# Mutating a minibinder against elongation factor Ts

Target, elongation factor Ts from Candidatus Ryanbacteria (possibly a single domain): MINLDILKELREQTDASIGACKTALEKADGNITRAMAFLREEGSKVAKKKSTRHTGIGLVEAYVHTNQRMGALLEIRSETDFVARNPEFKKLAHDIAMHITASAPENVPMLLEQPFIKDESKTVGALITESISRFGENIQITQFSRFEV

Starting 65-residue minibinder: DKISIYLASLLEDGKSEKTARKKMFKFMRRFFKRKGIKLTDREIRREAKRMVRDGMPDHKRRAAQ

Computed backbone of the complex, before any changes:
């Protein structure tokens, strides 16, 4: 029933664990499109449960565009220092700082509603939801500052 | 500038020239459509190719001013 090529493709597209991908494919009878839908729904449920947890650590990330005329400073928090030190978490923070620089949101609520610059099929809020599921911890964008001259 | 920041993200991600050109074309087409700027797909592909090529060695663009 489970095709390894399909499983590999599903893992690559979703960044979900092998076990989660296998379960989703079993529920979808091997249909990758249905499996992706199951994974999105399941990830949203997990992220919702975790979204109320306290985040007492995190990192500050800065991006200054190469023209040196615009940039942003971002505060993004996690529950533990283990996630805050994770290179994938720093990458997430960097990508969001680039997004803020490019898209000029007025505040965090508006930022969360913006289509993500690197993948406009999802909002920044959806990106955070996916990240909470992936890292297994609550993650919050708490504040940012943007400059443009 | 949104376009140049998107290009920077592709280059930071280590995308090949071929992949970066495809992604730039799609992004630029959506961008110009939303802005109401009338450009043909051929014109957009040519500009995407130029921007990626100019940025590939160290992702510094000639027009980053």
């Amino acid at each position: 029933m489970i095709n390894l090529d399909i499983l590999k493709e599903l893992r690559e597209q979703t960044d979900a664990s092998i076990g989660a991908c296998k379960t989703a494919l079993e529920k979808a009878d091997g249909n990758i499109t249905r499996a992706m839908a199951f994974l999105r729904e399941e990830g949203s449920k997990v992220a919702k449960k975790k979204s109320t947890r306290h985040t007492g650590i995190g990192l500050v990330e800065a991006y200054v565009h190469t023209n040196q005329r615009m940039g942003a400073l971002l505060e993004i928090r996690s529950e533990t220092d283990f996630v805050a030190r994770n290179p994938e978490f720093k990458k997430l923070a960097h990508d969001i700082a680039m997004h803020i620089t490019a898209s000029a949101p007025e505040n965090v609520p508006m930022l969360l509603e913006q289509p993500f610059i690197k993948d406009e099929s999802k909002t920044v809020g959806a990106l955070i939801t996916e990240s909470i599921s992936r890292f297994g911890e609550n993650i919050q964008i708490t504040q940012f500052s943007r400059f443009e001259v | 500038d949104k376009i140049s920041i998107y290009l920077a993200s592709l280059l930071e991600d280590g995308k090949s020239e071929k992949t970066a050109r495809k992604k730039m074309f799609k992004f630029m087409r959506r961008f110009f459509k939303r802005k109401g700027i009338k450009l043909t797909d051929r014109e957009i592909r040519r500009e995407a190719k130029r921007m990626v090529r100019d940025g590939m060695p160290d992702h510094k663009r000639r027009a980053a001013q």

The binder's first helix lay across target H65, H94, M98 and A102, with binder D13 near target K91 and K118. Its second helix reached I117 and E120 in a target loop. All structures and binding effects described here were computed, and none was measured. Each step mutated the baseline, the best design up to that point.

## 1. S4Y/A64R

With S4Y/A64R included, the binder was predicted to underperform the baseline. Binder S4 had hydrogen-bonded to target H65, which the bulkier tyrosine only grazed. Position 64, in the third helix, made no lasting target contact in either form, so the lost bond was the likelier cause.

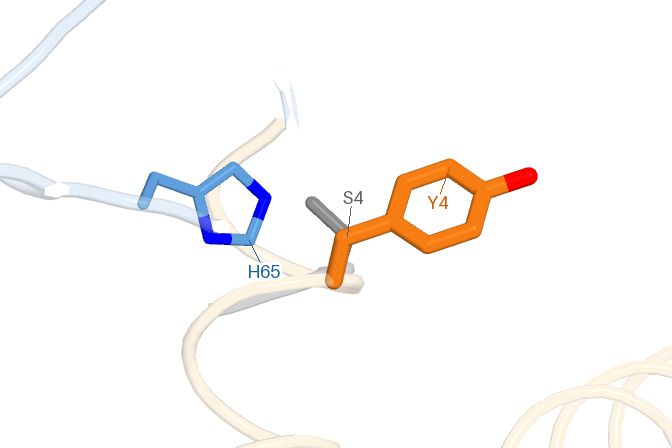
S4Y beside target H65, with the old side chain gray, the new one orange and target residues blue. The close-ups each come from a single predicted structure, whose polar contacts are dashed; some don't hold up in repeat predictions, and the text doesn't count them.

## 2. K2M/E12D

For K2M/E12D, the prediction was weaker binding. Binder M2 retained the contact with target I117 and added A102. The shorter D12 still hydrogen-bonded to target H94 but no longer packed against H94 or M98, suggesting that glutamate's length mattered.

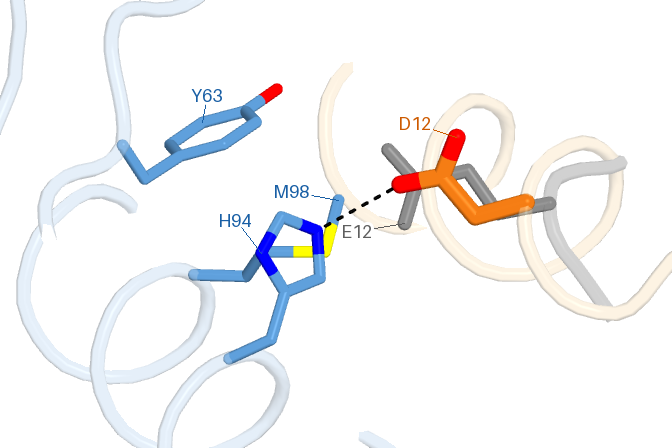
E12D with target Y63, H94 and M98.

## 3. E12Q/D13R

E12Q/D13R severely impaired predicted binding, and the binder could not be placed reliably. Binder E12 had engaged target H94 and M98, while D13 had formed salt bridges with K91 and K118. Arginine may have been repelled by those lysines, although the E12 mutation could also have contributed.

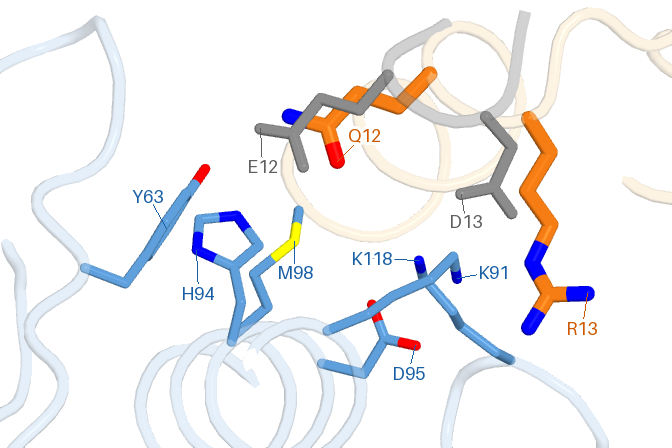
E12Q/D13R with target K91, H94, M98 and K118.

## 4. I5V/A8Q

For this binder, I5V/A8Q helped predicted binding and became the baseline. Binder V5 gave up target T101 but stayed against H65, M98 and A102. Where A8 had only brushed the target, the longer Q8 rested on T66 and M98, plausibly filling out the interface. Binder K2 also gained contact with target A102.

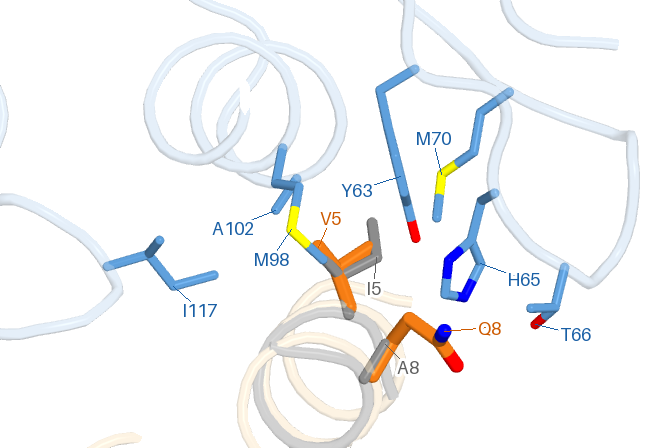
I5V/A8Q with target H65, T66, M98 and A102.

## 5. F31Q/E47M

Carrying F31Q/E47M, the binder was expected to outbind the baseline, and the pair was kept. In the second helix, F31 had made no persistent target contact, whereas Q31 hydrogen-bonded to target E120. An amide donor suits that carboxylate and may explain the gain, since position 47 stayed off the interface. Binder K2 also picked up target S103.

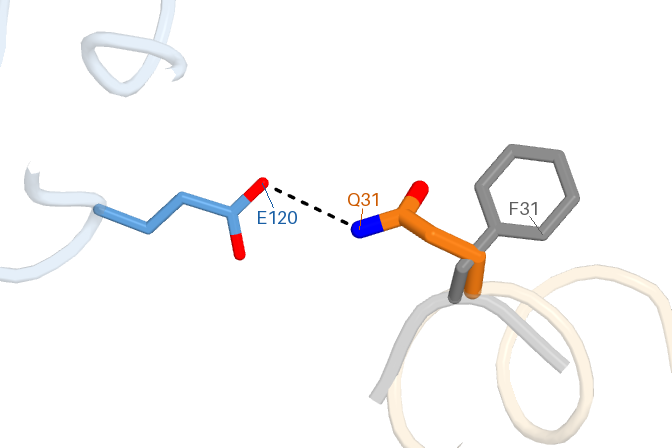
F31Q with target E120.

## 6. S4T/D13E

The computed verdict on S4T/D13E was weaker binding. Binder T4 preserved the hydrogen bond to target H65. E13 kept the charge and the salt bridge to target K118 but lost K91, and binder D1 left target M70. Either loss could have contributed.

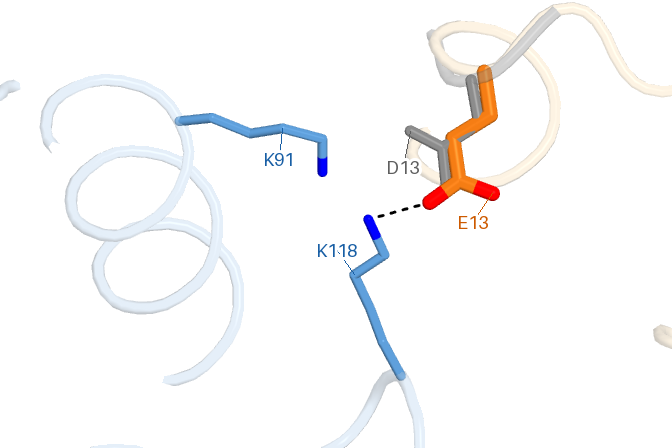
D13E with target K91 and K118.

## 7. Y6I/F27Y

Y6I/F27Y sharply reduced predicted binding and left no dependable model of the complex. Binder Y6 and F27 had both pressed against target I117, from the first and second helices. Removing one ring and adding a hydroxyl to the other may have disrupted this hydrophobic contact.

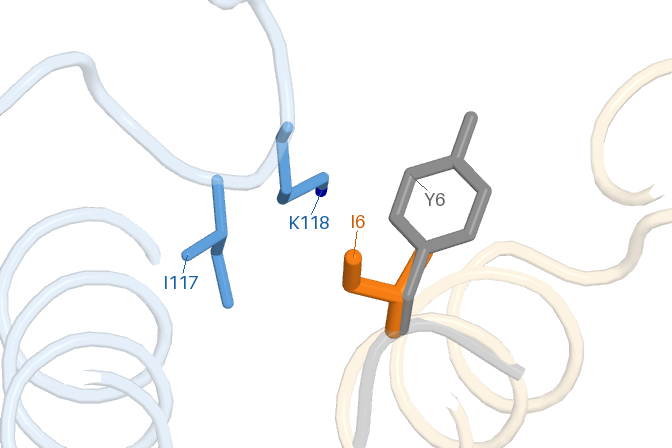
Y6I with target I117 and K118.

## 8. V5A/D13N

In this binder, V5A/D13N greatly hindered predicted binding, and the docking became uncertain. Binder V5 had sat among target H65, M98, A102 and I117, a space alanine would fill less well. N13 lacked the charge that had paired with target K91 and K118. The two effects could not be separated.

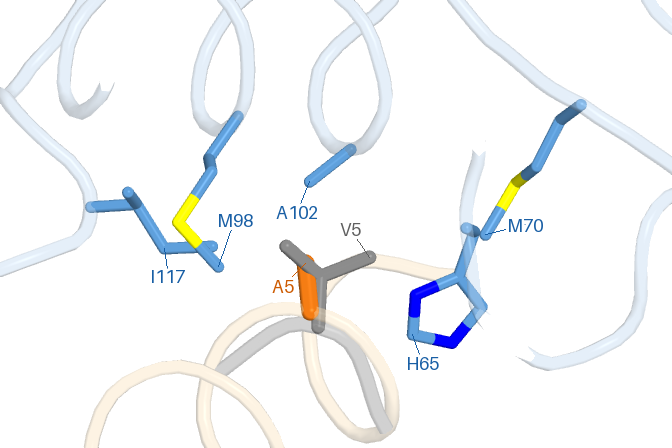
V5A laid onto the earlier design's pose, with target H65, M98, A102 and I117.

## 9. D1R/D13E

With D1R/D13E present, the binder was predicted to fall far below the baseline. At the N-terminus, R1 kept target M70, reached A102 and turned a like-charge approach to E148 into a salt bridge, but came near the positive R146. Binder E13 bridged to target K91 and K118 this time, and K2 gained I117. These largely favorable contacts did not explain so large a drop.

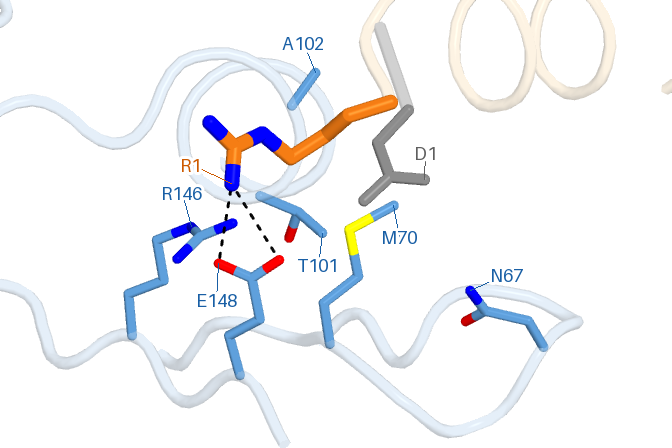
D1R with target M70, A102, R146 and E148.

## 10. D1H/R30Q

For D1H/R30Q, the forecast was poorer binding. Binder H1 removed the like-charge approach to target E148 but scarcely reached M70. Q30, in the second helix, replaced a salt bridge to target E120 with a neutral hydrogen bond. These changes apparently outweighed new contacts of binder K2 with target I117 and binder Y6 with target K118.

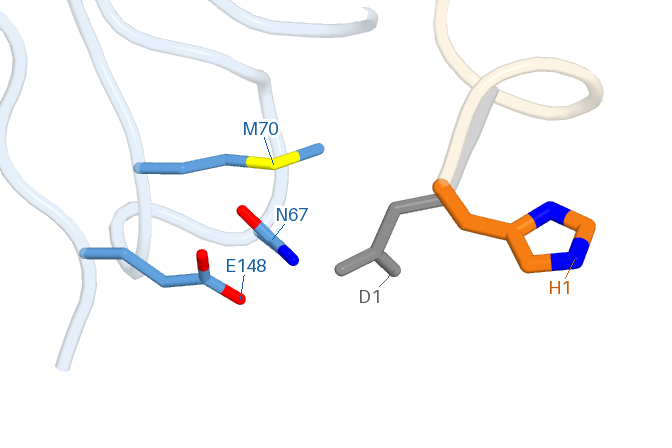
D1H with target M70 and E148.

## 11. Q8A/R30H

Q8A/R30H impaired modelled binding. Restoring alanine at binder position 8 gave up the packing against target T66 and M98. H30, like Q30 before it, offered target E120 a hydrogen bond in place of a salt bridge. Both changes plausibly cost binding, although binder K2 gained target I117.

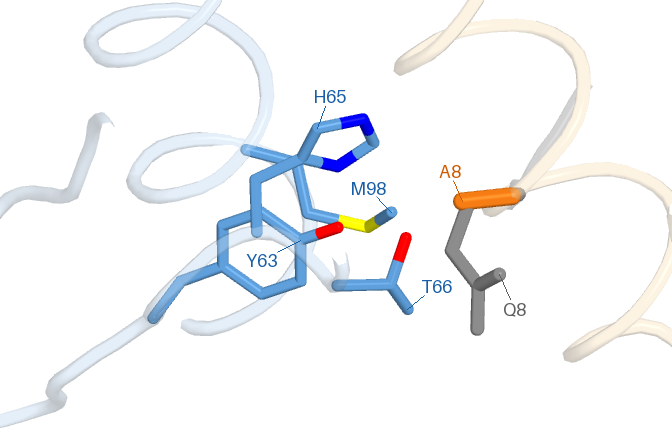
Q8A with target Y63, H65, T66 and M98.

## 12. E12R/F27A

For this binder, E12R/F27A was strongly detrimental to predicted binding, with no trustworthy placement on the target. R12 reversed the charge of the residue that had engaged target H94 and M98, and A27 removed a ring from target I117. Either might have destabilized the complex.

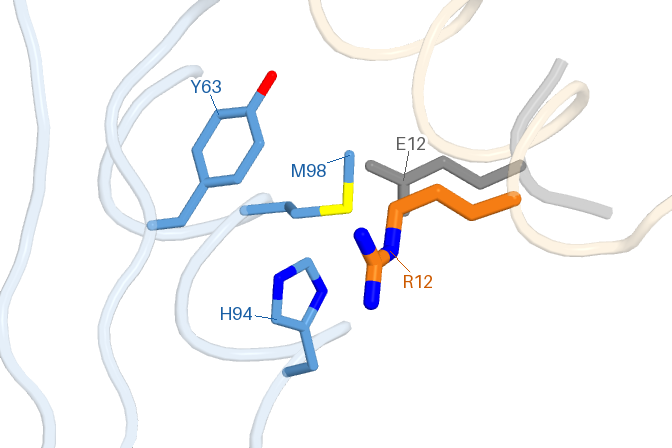
E12R with target Y63, H94 and M98.

## 13. E12Q/D13W

With E12Q/D13W in place, the binder was expected to trail the baseline by a wide margin, and its position was unresolved. Both neighboring acids in the first helix were removed, and bulky, neutral tryptophan could not form salt bridges with target K91 and K118. As in step 3, the effect of E12Q alone remained unknown.

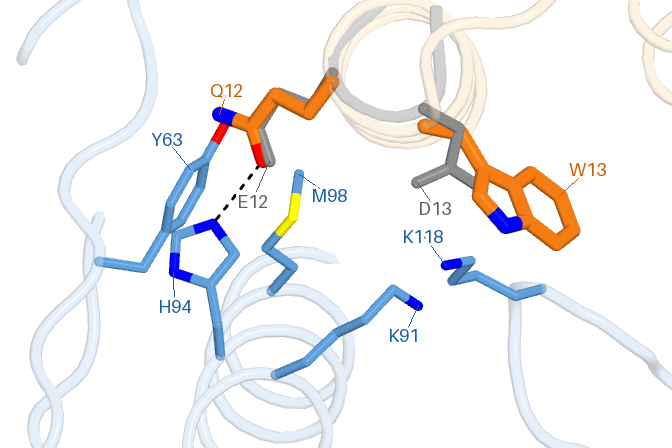
E12Q/D13W with target K91, H94, M98 and K118.

## 14. V5I/R34H

The computed call on V5I/R34H was weaker binding. Binder I5 regained target T101 but lost I117, and D1 lost M70. H34, in the second helix, no longer held target E120, with which arginine had formed a salt bridge. That loss was a plausible cause, though the return to isoleucine may have shared in it.

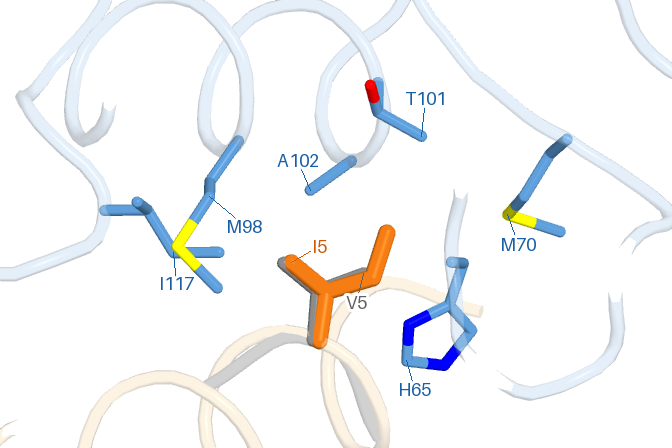
V5I with target H65, M98, T101, A102 and I117.

## 15. K2Y/P57K

K2Y/P57K improved predicted binding and was carried forward. Binder K2 had rested on target A102 and S103. Y2 packed against A102 and I117 and hydrogen-bonded to E120, so tyrosine appeared to suit a nonpolar patch with an acidic edge. Position 57 made no stable target contact, but R62, further along the third helix, now reached target T66. Removing the proline may therefore also have helped.

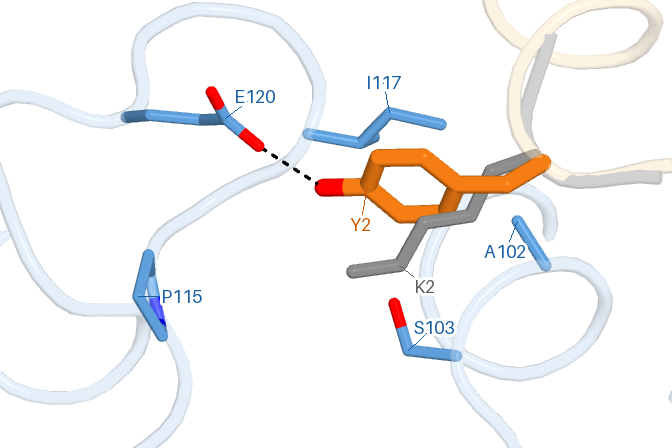
K2Y with target A102, S103, I117 and E120.

## 16. S9D/D13T

In this binder, S9D/D13T markedly hindered predicted binding and gave no reliable bound structure. Binder S9 had fitted against target M98 and K118, and aspartate would bring a charge beside the hydrophobic methionine. T13 removed the acid that had paired with target K91 and K118, a loss that the new acid at position 9 apparently did not offset.

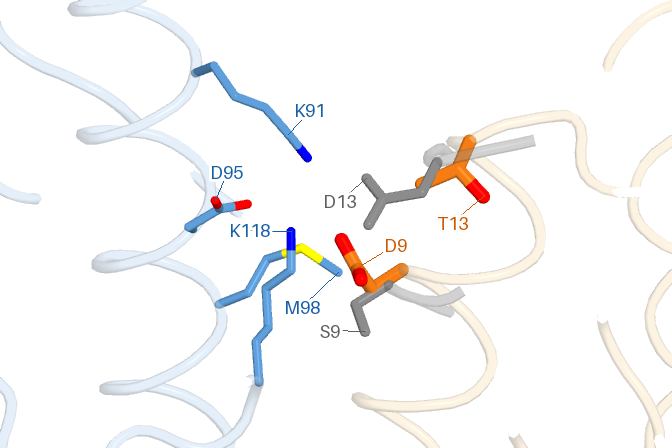
S9D/D13T with target K91, D95, M98 and K118.

## Final design

The best design came from step 15 and carried K2Y/I5V/A8Q/F31Q/E47M/P57K. It was predicted to bind far better than the starting design, with a confidently modelled interface.

Final sequence: DYISVYLQSLLEDGKSEKTARKKMFKFMRRQFKRKGIKLTDREIRRMAKRMVRDGMKDHKRRAAQ

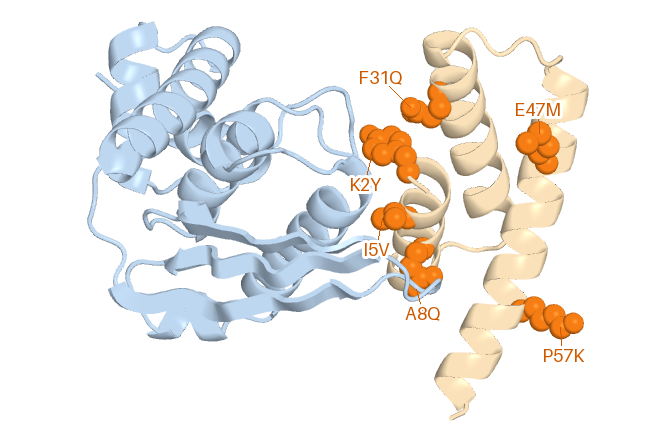
The final complex, with the target pale blue, the binder pale orange and side chains that differ from the start as orange spheres.

## What the predictions favored

Because mutations came in pairs, preferences at single positions were inferences. In the first helix, the predictions favored a branched hydrophobic residue, here valine, at binder position 5 against target H65, M98 and A102. Around it, they favored a small hydroxyl at position 4 for target H65, glutamine at 8 for T66 and M98, serine at 9 for M98 and K118, and glutamate at 12 for H94 and M98. Aspartate at 13 suited target K91 and K118: every variant that replaced it, even with glutamate, fared worse.

At the target loop, the predictions favored aromatic binder residues Y2, Y6 and F27 around I117. Target E120 was best served by salt bridges from binder R30 and R34 and hydrogen bonds from Y2 and Q31.

The changes to avoid, by these predictions, were removing the acids at binder positions 12 and 13, stripping the rings around target I117, neutralizing the arginines facing target E120 and placing a bulky residue at position 4. Replacing binder D1 also brought no predicted gain in the pairs tried, even when it relieved the like-charge approach to target E148.